Side-chain replacements in a nanobody directed at a Nostoc winged helix protein

The target is an ArnR1-like winged helix-turn-helix domain-containing protein from an unclassified Nostoc.

Target sequence: MDFNQIEKVFDIASKLIQSSEENPKLTVYHLIYDNAGLGHVELEQTLVLLKESDLISFRAKVFNDLDPIYLTHKGLQKYLQLRQARE

Starting nanobody, numbered sequentially along the chain: EVQLVESGGGVVQPGGSLRLSCAASGFTFSSYFMAWYRQAAGIERELIASIGPSGITMRVDSVKGRFTISRDNSENTMYLQMNSLRAEDTGLYYCARDEGIVYPADYWGQGTLVTVSS

Predicted starting complex, target first:
Amino acid sequence: MDFNQIEKVFDIASKLIQSSEENPKLTVYHLIYDNAGLGHVELEQTLVLLKESDLISFRAKVFNDLDPIYLTHKGLQKYLQLRQARE
Amino acid sequence: EVQLVESGGGVVQPGGSLRLSCAASGFTFSSYFMAWYRQAAGIERELIASIGPSGITMRVDSVKGRFTISRDNSENTMYLQMNSLRAEDTGLYYCARDEGIVYPADYWGQGTLVTVSS
């Protein structure tokens, strides 16, 4: 799996979560899928790596379209750091 | 104390193969990302492959299809199988421990030298 793909998915997920009006902020699996341009297997593996990196959080072992996905504290800090570097 | 000890480097002809090993101790090996970096003369260390706690692997395009990273959590050991070696693969290969994909490595081994030469 490509390192650039993983960074792309993290950026997409973070933007979707941060645009959420929910409290706590979240996105759902199908929104990431619709934006990522990846197959389900690749996306699911990427989300597992992001969770193992303590960047995102979810409870699903087998994803469905409505499974909620959150940023962790470390994930939010990393996303804001990356966004600031681009600005 | 965290220790990472690489072995398996050597001199090999182009097209040859080597298998590198990284023996880990002093931490819960199965819980961490592990990685291989390489450093050619005059170049900064570059990440070439990584493996997560669940065994999902990552690699750069230049080694795709030629290098395979793996881990044996029961032996606290990470491996790099290097096939179809090229002169450009010459360098010092480091085992590293990472906390995750976007974090820098926090512990390094001493490196093992790989020379691809006729």

All structures and effects reflect a predictive model's assessment of the interface, and none is confirmed by experiment.

(1) Gly100Val is predicted to weaken binding to the target. In the starting design, the initial reference, this CDR3 glycine only grazes the target's Ser53. With valine the nanobody cannot be placed reliably, so the cause is uncertain, but a branched side chain may crowd the loop or restrict its backbone. Glycine stays.

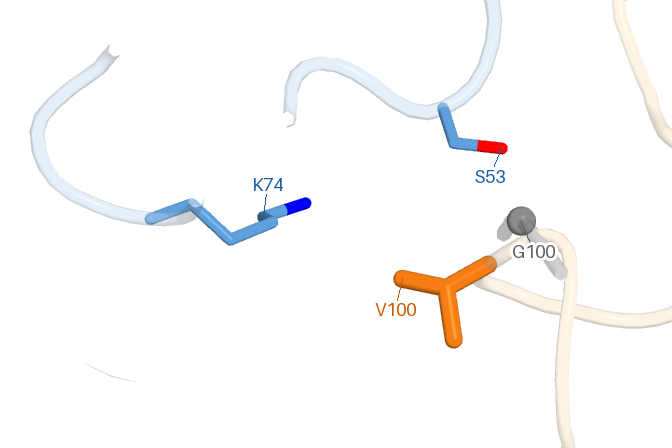
Gly100Val beside target Ser53 and Lys74, with the old residue in gray, the new in orange and target residues in blue. Dashes in these pictures mark polar contacts in a single prediction; the description keeps to bonds found in a majority of the models.

(2) As far as predicted binding goes, Phe33Asn is highly detrimental. The CDR1 phenylalanine rests against Leu49 and Glu52 on a target helix, whereas the candidate has no dependable binding geometry. A small polar amide probably cannot cover that surface as the ring does. The reference is unchanged.

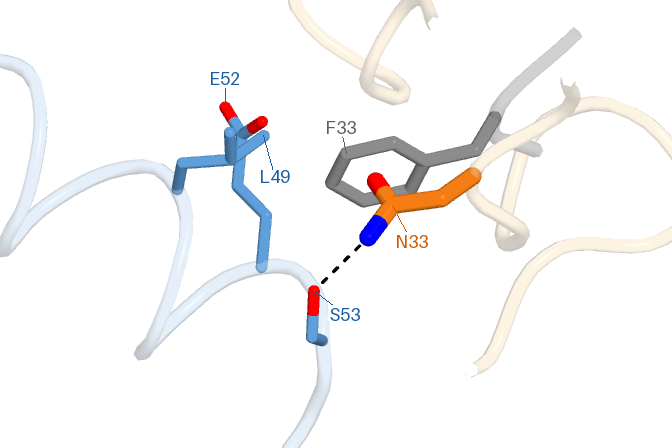
Phe33Asn with target Leu49, Glu52 and Ser53.

(3) For Ile101Gln, computed binding falls sharply. Ile101 of CDR3 lies against the target's Ile6 and Leu49, and its backbone hydrogen-bonds to target Ser53. The candidate's contacts cannot be assigned, but a polar amide is presumably a poor partner for these aliphatic residues. Isoleucine is retained.

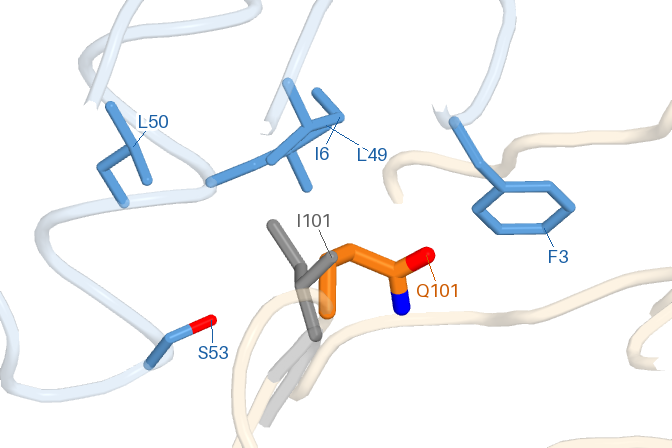
Ile101Gln among target Phe3, Ile6, Leu49, Leu50 and Ser53.

(4) Relative to the reference, Ile56Arg + Met58Ala makes the modelled interaction much weaker. In CDR2, Ile56 contacts the target's Gln45, Val48 and Leu49, while Met58 meets its Phe3, Ile6 and Leu49. No trustworthy complex emerges for the candidate. Arginine brings charge to a largely nonpolar patch and alanine removes hydrophobic bulk, so either or both could be responsible. Neither is kept.

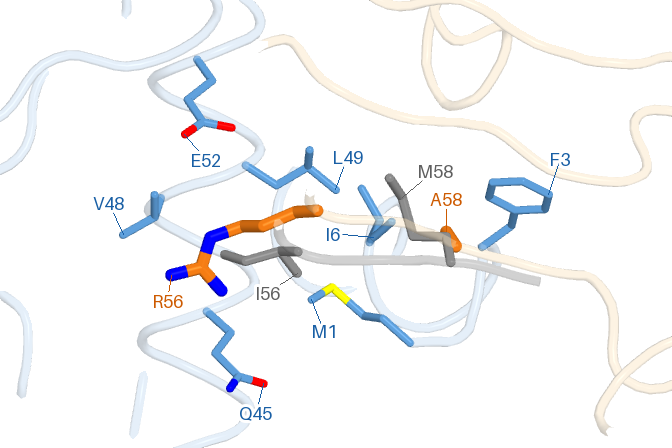
Ile56Arg + Met58Ala with target residues including Phe3, Ile6, Gln45, Val48 and Leu49.

(5) With Tyr103Lys, the predicted complex seems about as tightly bound. The CDR3 tyrosine only brushes the target's Ser53, Leu55 and Lys74. Lysine puts a positive charge near that of Lys74 at no evident cost, perhaps because flexible side chains at the rim can move apart. The reference keeps tyrosine.

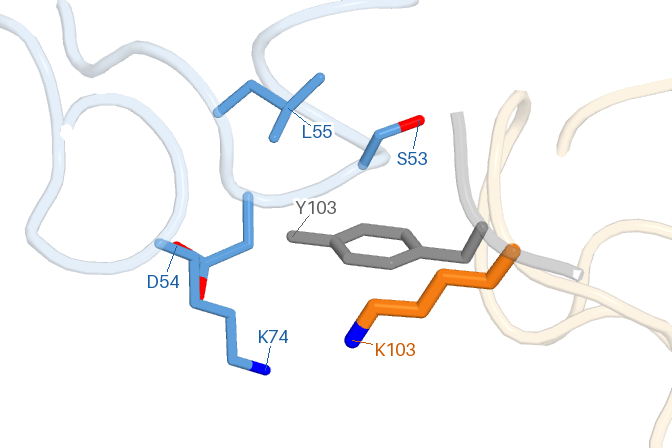
Tyr103Lys near target Ser53, Asp54, Leu55 and Lys74.

(6) Phe33Arg is expected to weaken binding greatly. Arginine could in principle pair with the target's Glu52, but the candidate finds no well-defined placement. Taken with the asparagine result, this suggests that the ring's nonpolar contact with target Leu49 and Glu52 matters more than polar complementarity. Phenylalanine stays.

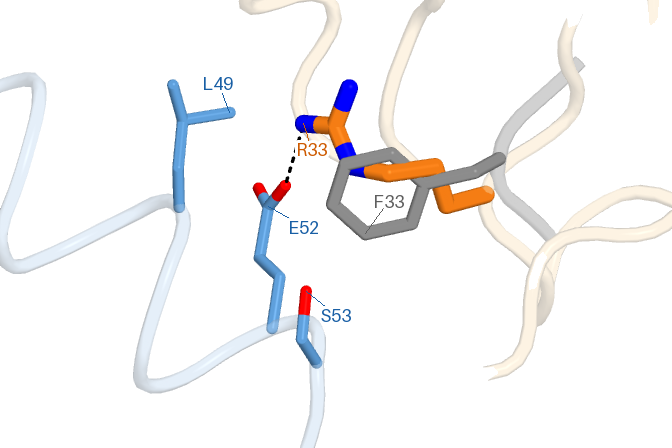
Phe33Arg with target Leu49, Glu52 and Ser53.

(7) In terms of modelled binding, Met58Phe is strongly detrimental. Methionine fits among the target's Phe3, Ile6 and Leu49, while phenylalanine leaves the complex unresolved. Both are hydrophobic, so shape is the likelier explanation: a flexible chain can follow a surface that a rigid ring cannot. Methionine is retained.

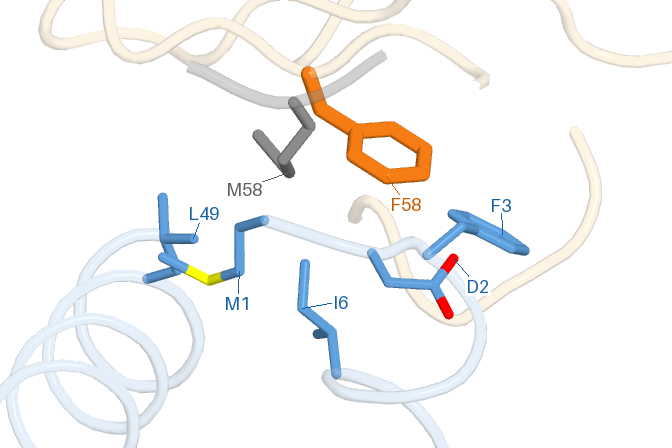
Met58Phe with target Met1, Asp2, Phe3, Ile6 and Leu49.

(8) For Tyr103Thr, predicted binding stays roughly level. Of the tyrosine's faint contacts, threonine preserves only the one with the target's Lys74. Since aromatic, charged and small polar residues fare alike, this side chain appears to contribute little in the present reference, which is unchanged.

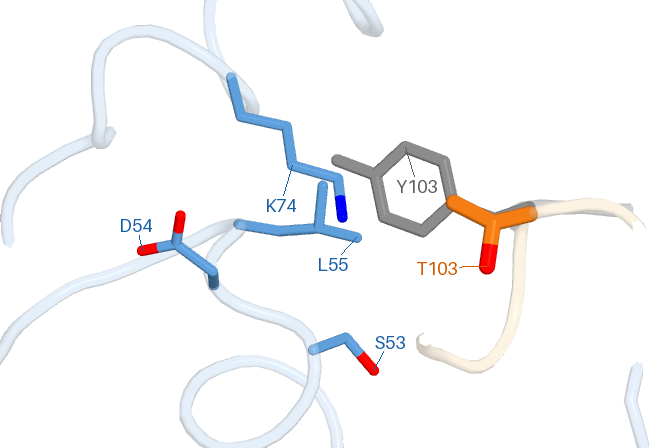
Tyr103Thr near target Ser53, Asp54, Leu55 and Lys74.

(9) Compared with the reference, Ser54Gly makes the computed interaction far weaker. This CDR2 serine hydrogen-bonds to the target's Glu52 through both backbone and side chain. Glycine removes the hydroxyl and may also loosen the loop, although the candidate's position is too uncertain to separate these explanations. Serine stays.

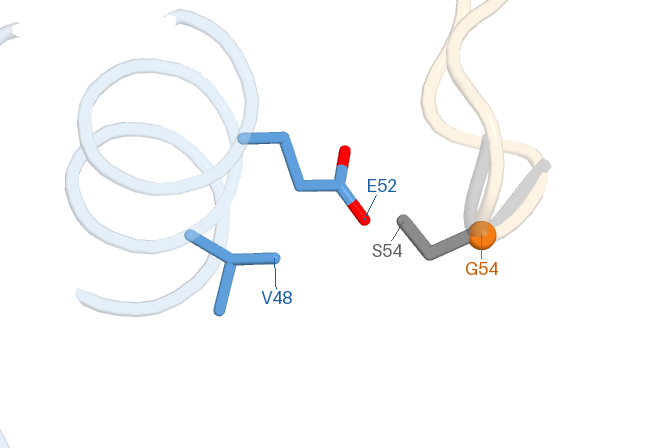
Ser54Gly, with the candidate laid onto the reference pose beside target Val48 and Glu52.

(10) With Thr57Tyr, the modelled complex seems more loosely bound. Thr57 of CDR2 makes only marginal contact with the target's Met1, and the candidate yields no reliable arrangement. The contacts do not explain the loss, and the replacement is dropped.

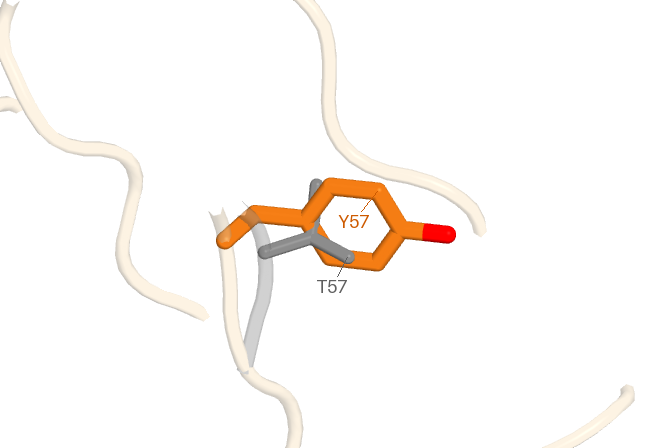
Thr57Tyr, with no target residue near enough to be drawn.

(11) Pro53Leu is predicted to strengthen binding to the target. The CDR2 proline sits against the target's Glu52; leucine keeps this contact and adds a backbone hydrogen bond to the same residue. Proline lacks an amide hydrogen, so the gain plausibly comes from supplying a backbone donor rather than from leucine specifically. This candidate becomes the reference.

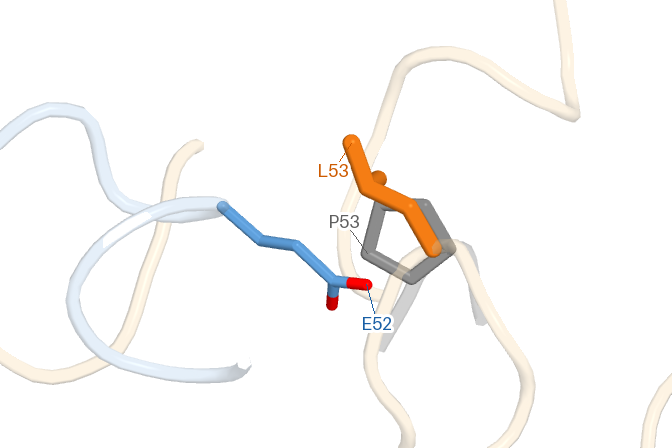
Pro53Leu beside target Glu52.

(12) As far as computed binding goes, Thr57Glu + Val102Leu is beneficial. In CDR3, Val102 touches the target's Leu55 and Lys78, whereas leucine reaches its Glu7, Phe10 and Leu55 and makes a backbone hydrogen bond to Lys78. The binder's Ile101 also gains contact with target Phe3, and its Tyr103 with target Lys78. Position 57, which in the current reference shares a backbone hydrogen bond with target Met1, now only skims that residue. The longer reach of leucine is a plausible explanation, but neither replacement is tested alone. Both enter the reference.

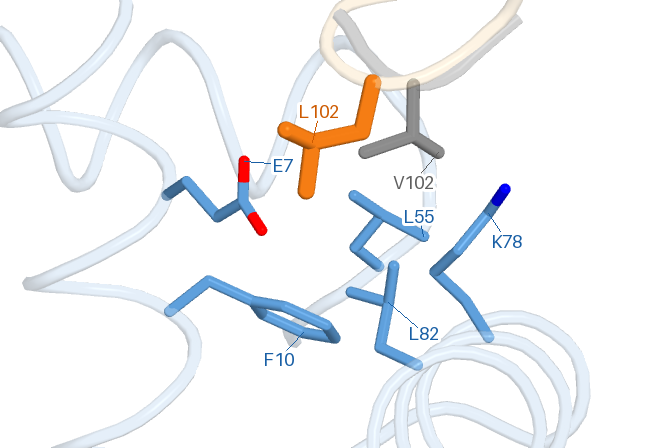
Val102Leu among target Glu7, Phe10, Leu55, Lys78 and Leu82.

(13) For Ile101Phe, predicted binding goes up. Isoleucine here contacts the target's Phe3 and Ile6. Phenylalanine retains both, along with the backbone hydrogen bond to target Ser53, and extends to Glu7 and Leu50. Given the loss with glutamine, the site appears to reward fuller hydrophobic filling. Phe101 is carried forward.

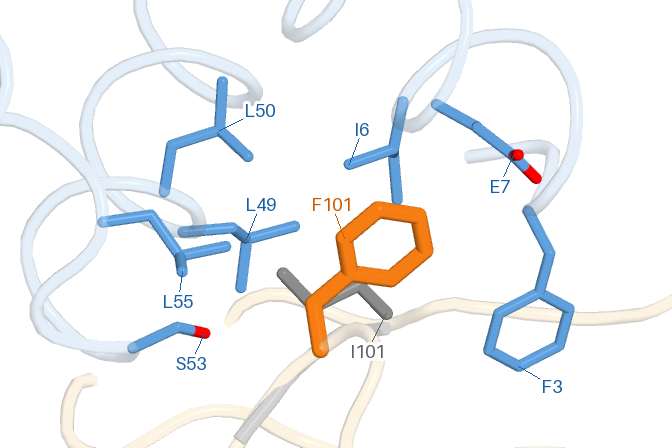
Ile101Phe with target residues including Phe3, Ile6, Glu7, Leu50 and Ser53.

(14) Relative to the reference, Phe33Asn + Gly52Ile makes the expected interaction much weaker. Phe33 still covers the target's Leu49 and Glu52, which Gly52 of CDR2 lightly touches, and the candidate has no credible bound orientation. Phe33Asn alone is very damaging in candidate 2 and could account for the result, leaving the effect of Gly52Ile unknown. Neither is adopted.

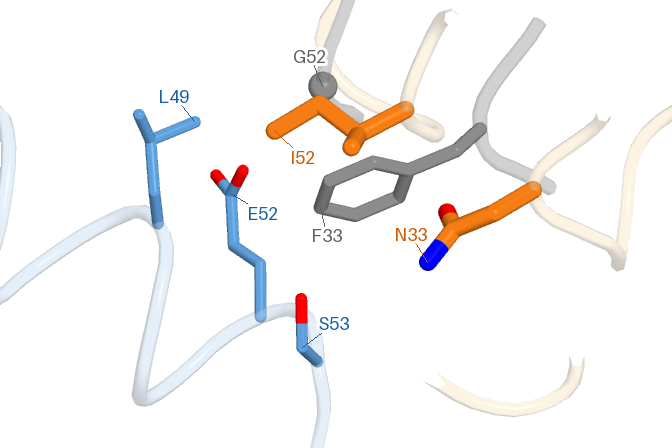
Phe33Asn + Gly52Ile with target Leu49, Glu52 and Ser53.

(15) With Gly100Glu, the predicted complex seems far more loosely bound. A glancing contact with the target's Ser53 gives way to one with its Lys78. Meanwhile the binder's Phe101 loses its contact with target Glu7 and its backbone bond to Ser53, and binder Leu102 leaves target Phe10. As valine is also unfavorable, glycine probably permits the loop shape that seats these neighbors. It is retained.

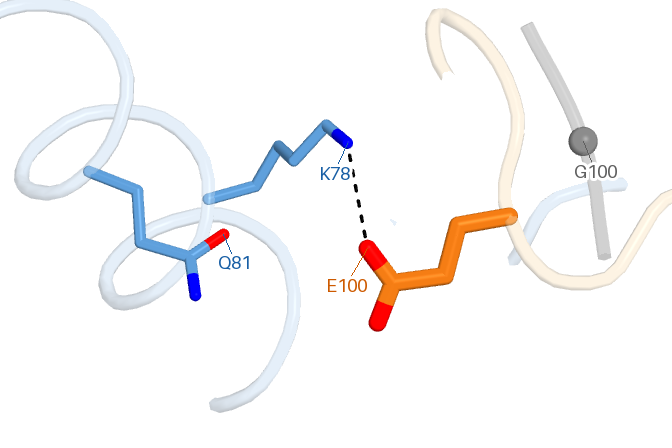
Gly100Glu, with the reference binder laid onto the candidate's pose beside target Lys78 and Gln81.

(16) Asp98Thr strengthens modelled binding to the target. Neither residue at this CDR3 position makes a persistent contact with the target, so the contacts offer no explanation, although an indirect effect on loop shape or charge is possible. The replacement is kept.

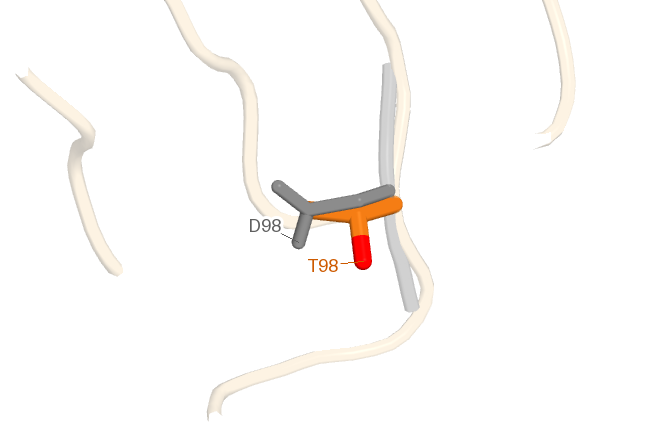
Asp98Thr, with no target residue near enough to be drawn.

The best design overall carries Pro53Leu + Thr57Glu + Asp98Thr + Ile101Phe + Val102Leu. It is predicted to bind far better than the starting nanobody, and its interface is modelled with confidence.

Its sequence is: EVQLVESGGGVVQPGGSLRLSCAASGFTFSSYFMAWYRQAAGIERELIASIGLSGIEMRVDSVKGRFTISRDNSENTMYLQMNSLRAEDTGLYYCARTEGFLYPADYWGQGTLVTVSS

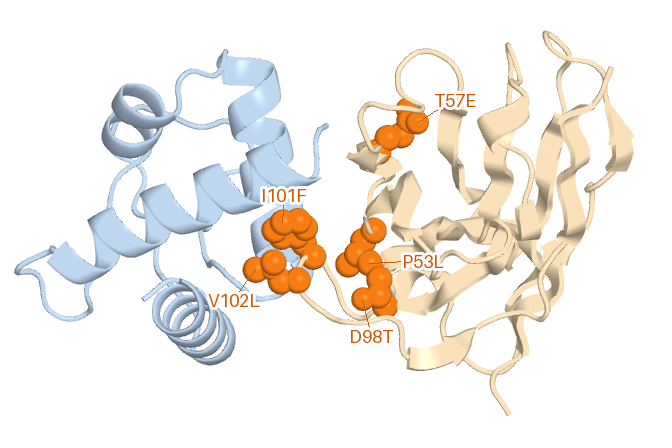
The whole final complex, with the target in pale blue, the binder in pale orange and side chains that differ from the start as orange spheres.

The predictions favor a binder that covers the target's nonpolar helical surface with well-fitted hydrophobic side chains. These are phenylalanine at binder position 33 against target Leu49 and Glu52, flexible methionine at 58 against Phe3, Ile6 and Leu49, and phenylalanine at 101 against Phe3, Ile6, Glu7 and Leu50. In the best design, binder Ile56 adds cover over target Gln45, Val48 and Leu49, and binder Leu102 over target Phe10 and Leu82, though neither position is varied alone. The framework's Leu47 and Val60, with Ser50 of CDR2, also meet target Phe3 but are untested.

Hydrogen bonds complement this packing. The target's Glu52 favors serine at binder position 54 and, apparently, an available backbone amide at 53. The binder's backbone also engages target Met1 through positions 57 and 59, Ser53 through 101, and Lys78 through 102. Within CDR3, glycine is preferred at 100 and threonine over aspartate at 98, while 103 is tolerant, at least in the starting design.

In the binder, the predictions disfavor polar or charged replacements at 33, glutamine at 101, a rigid ring at 58, tyrosine at 57, glycine at 54, valine or glutamate at 100, and the combination of arginine at 56 with alanine at 58.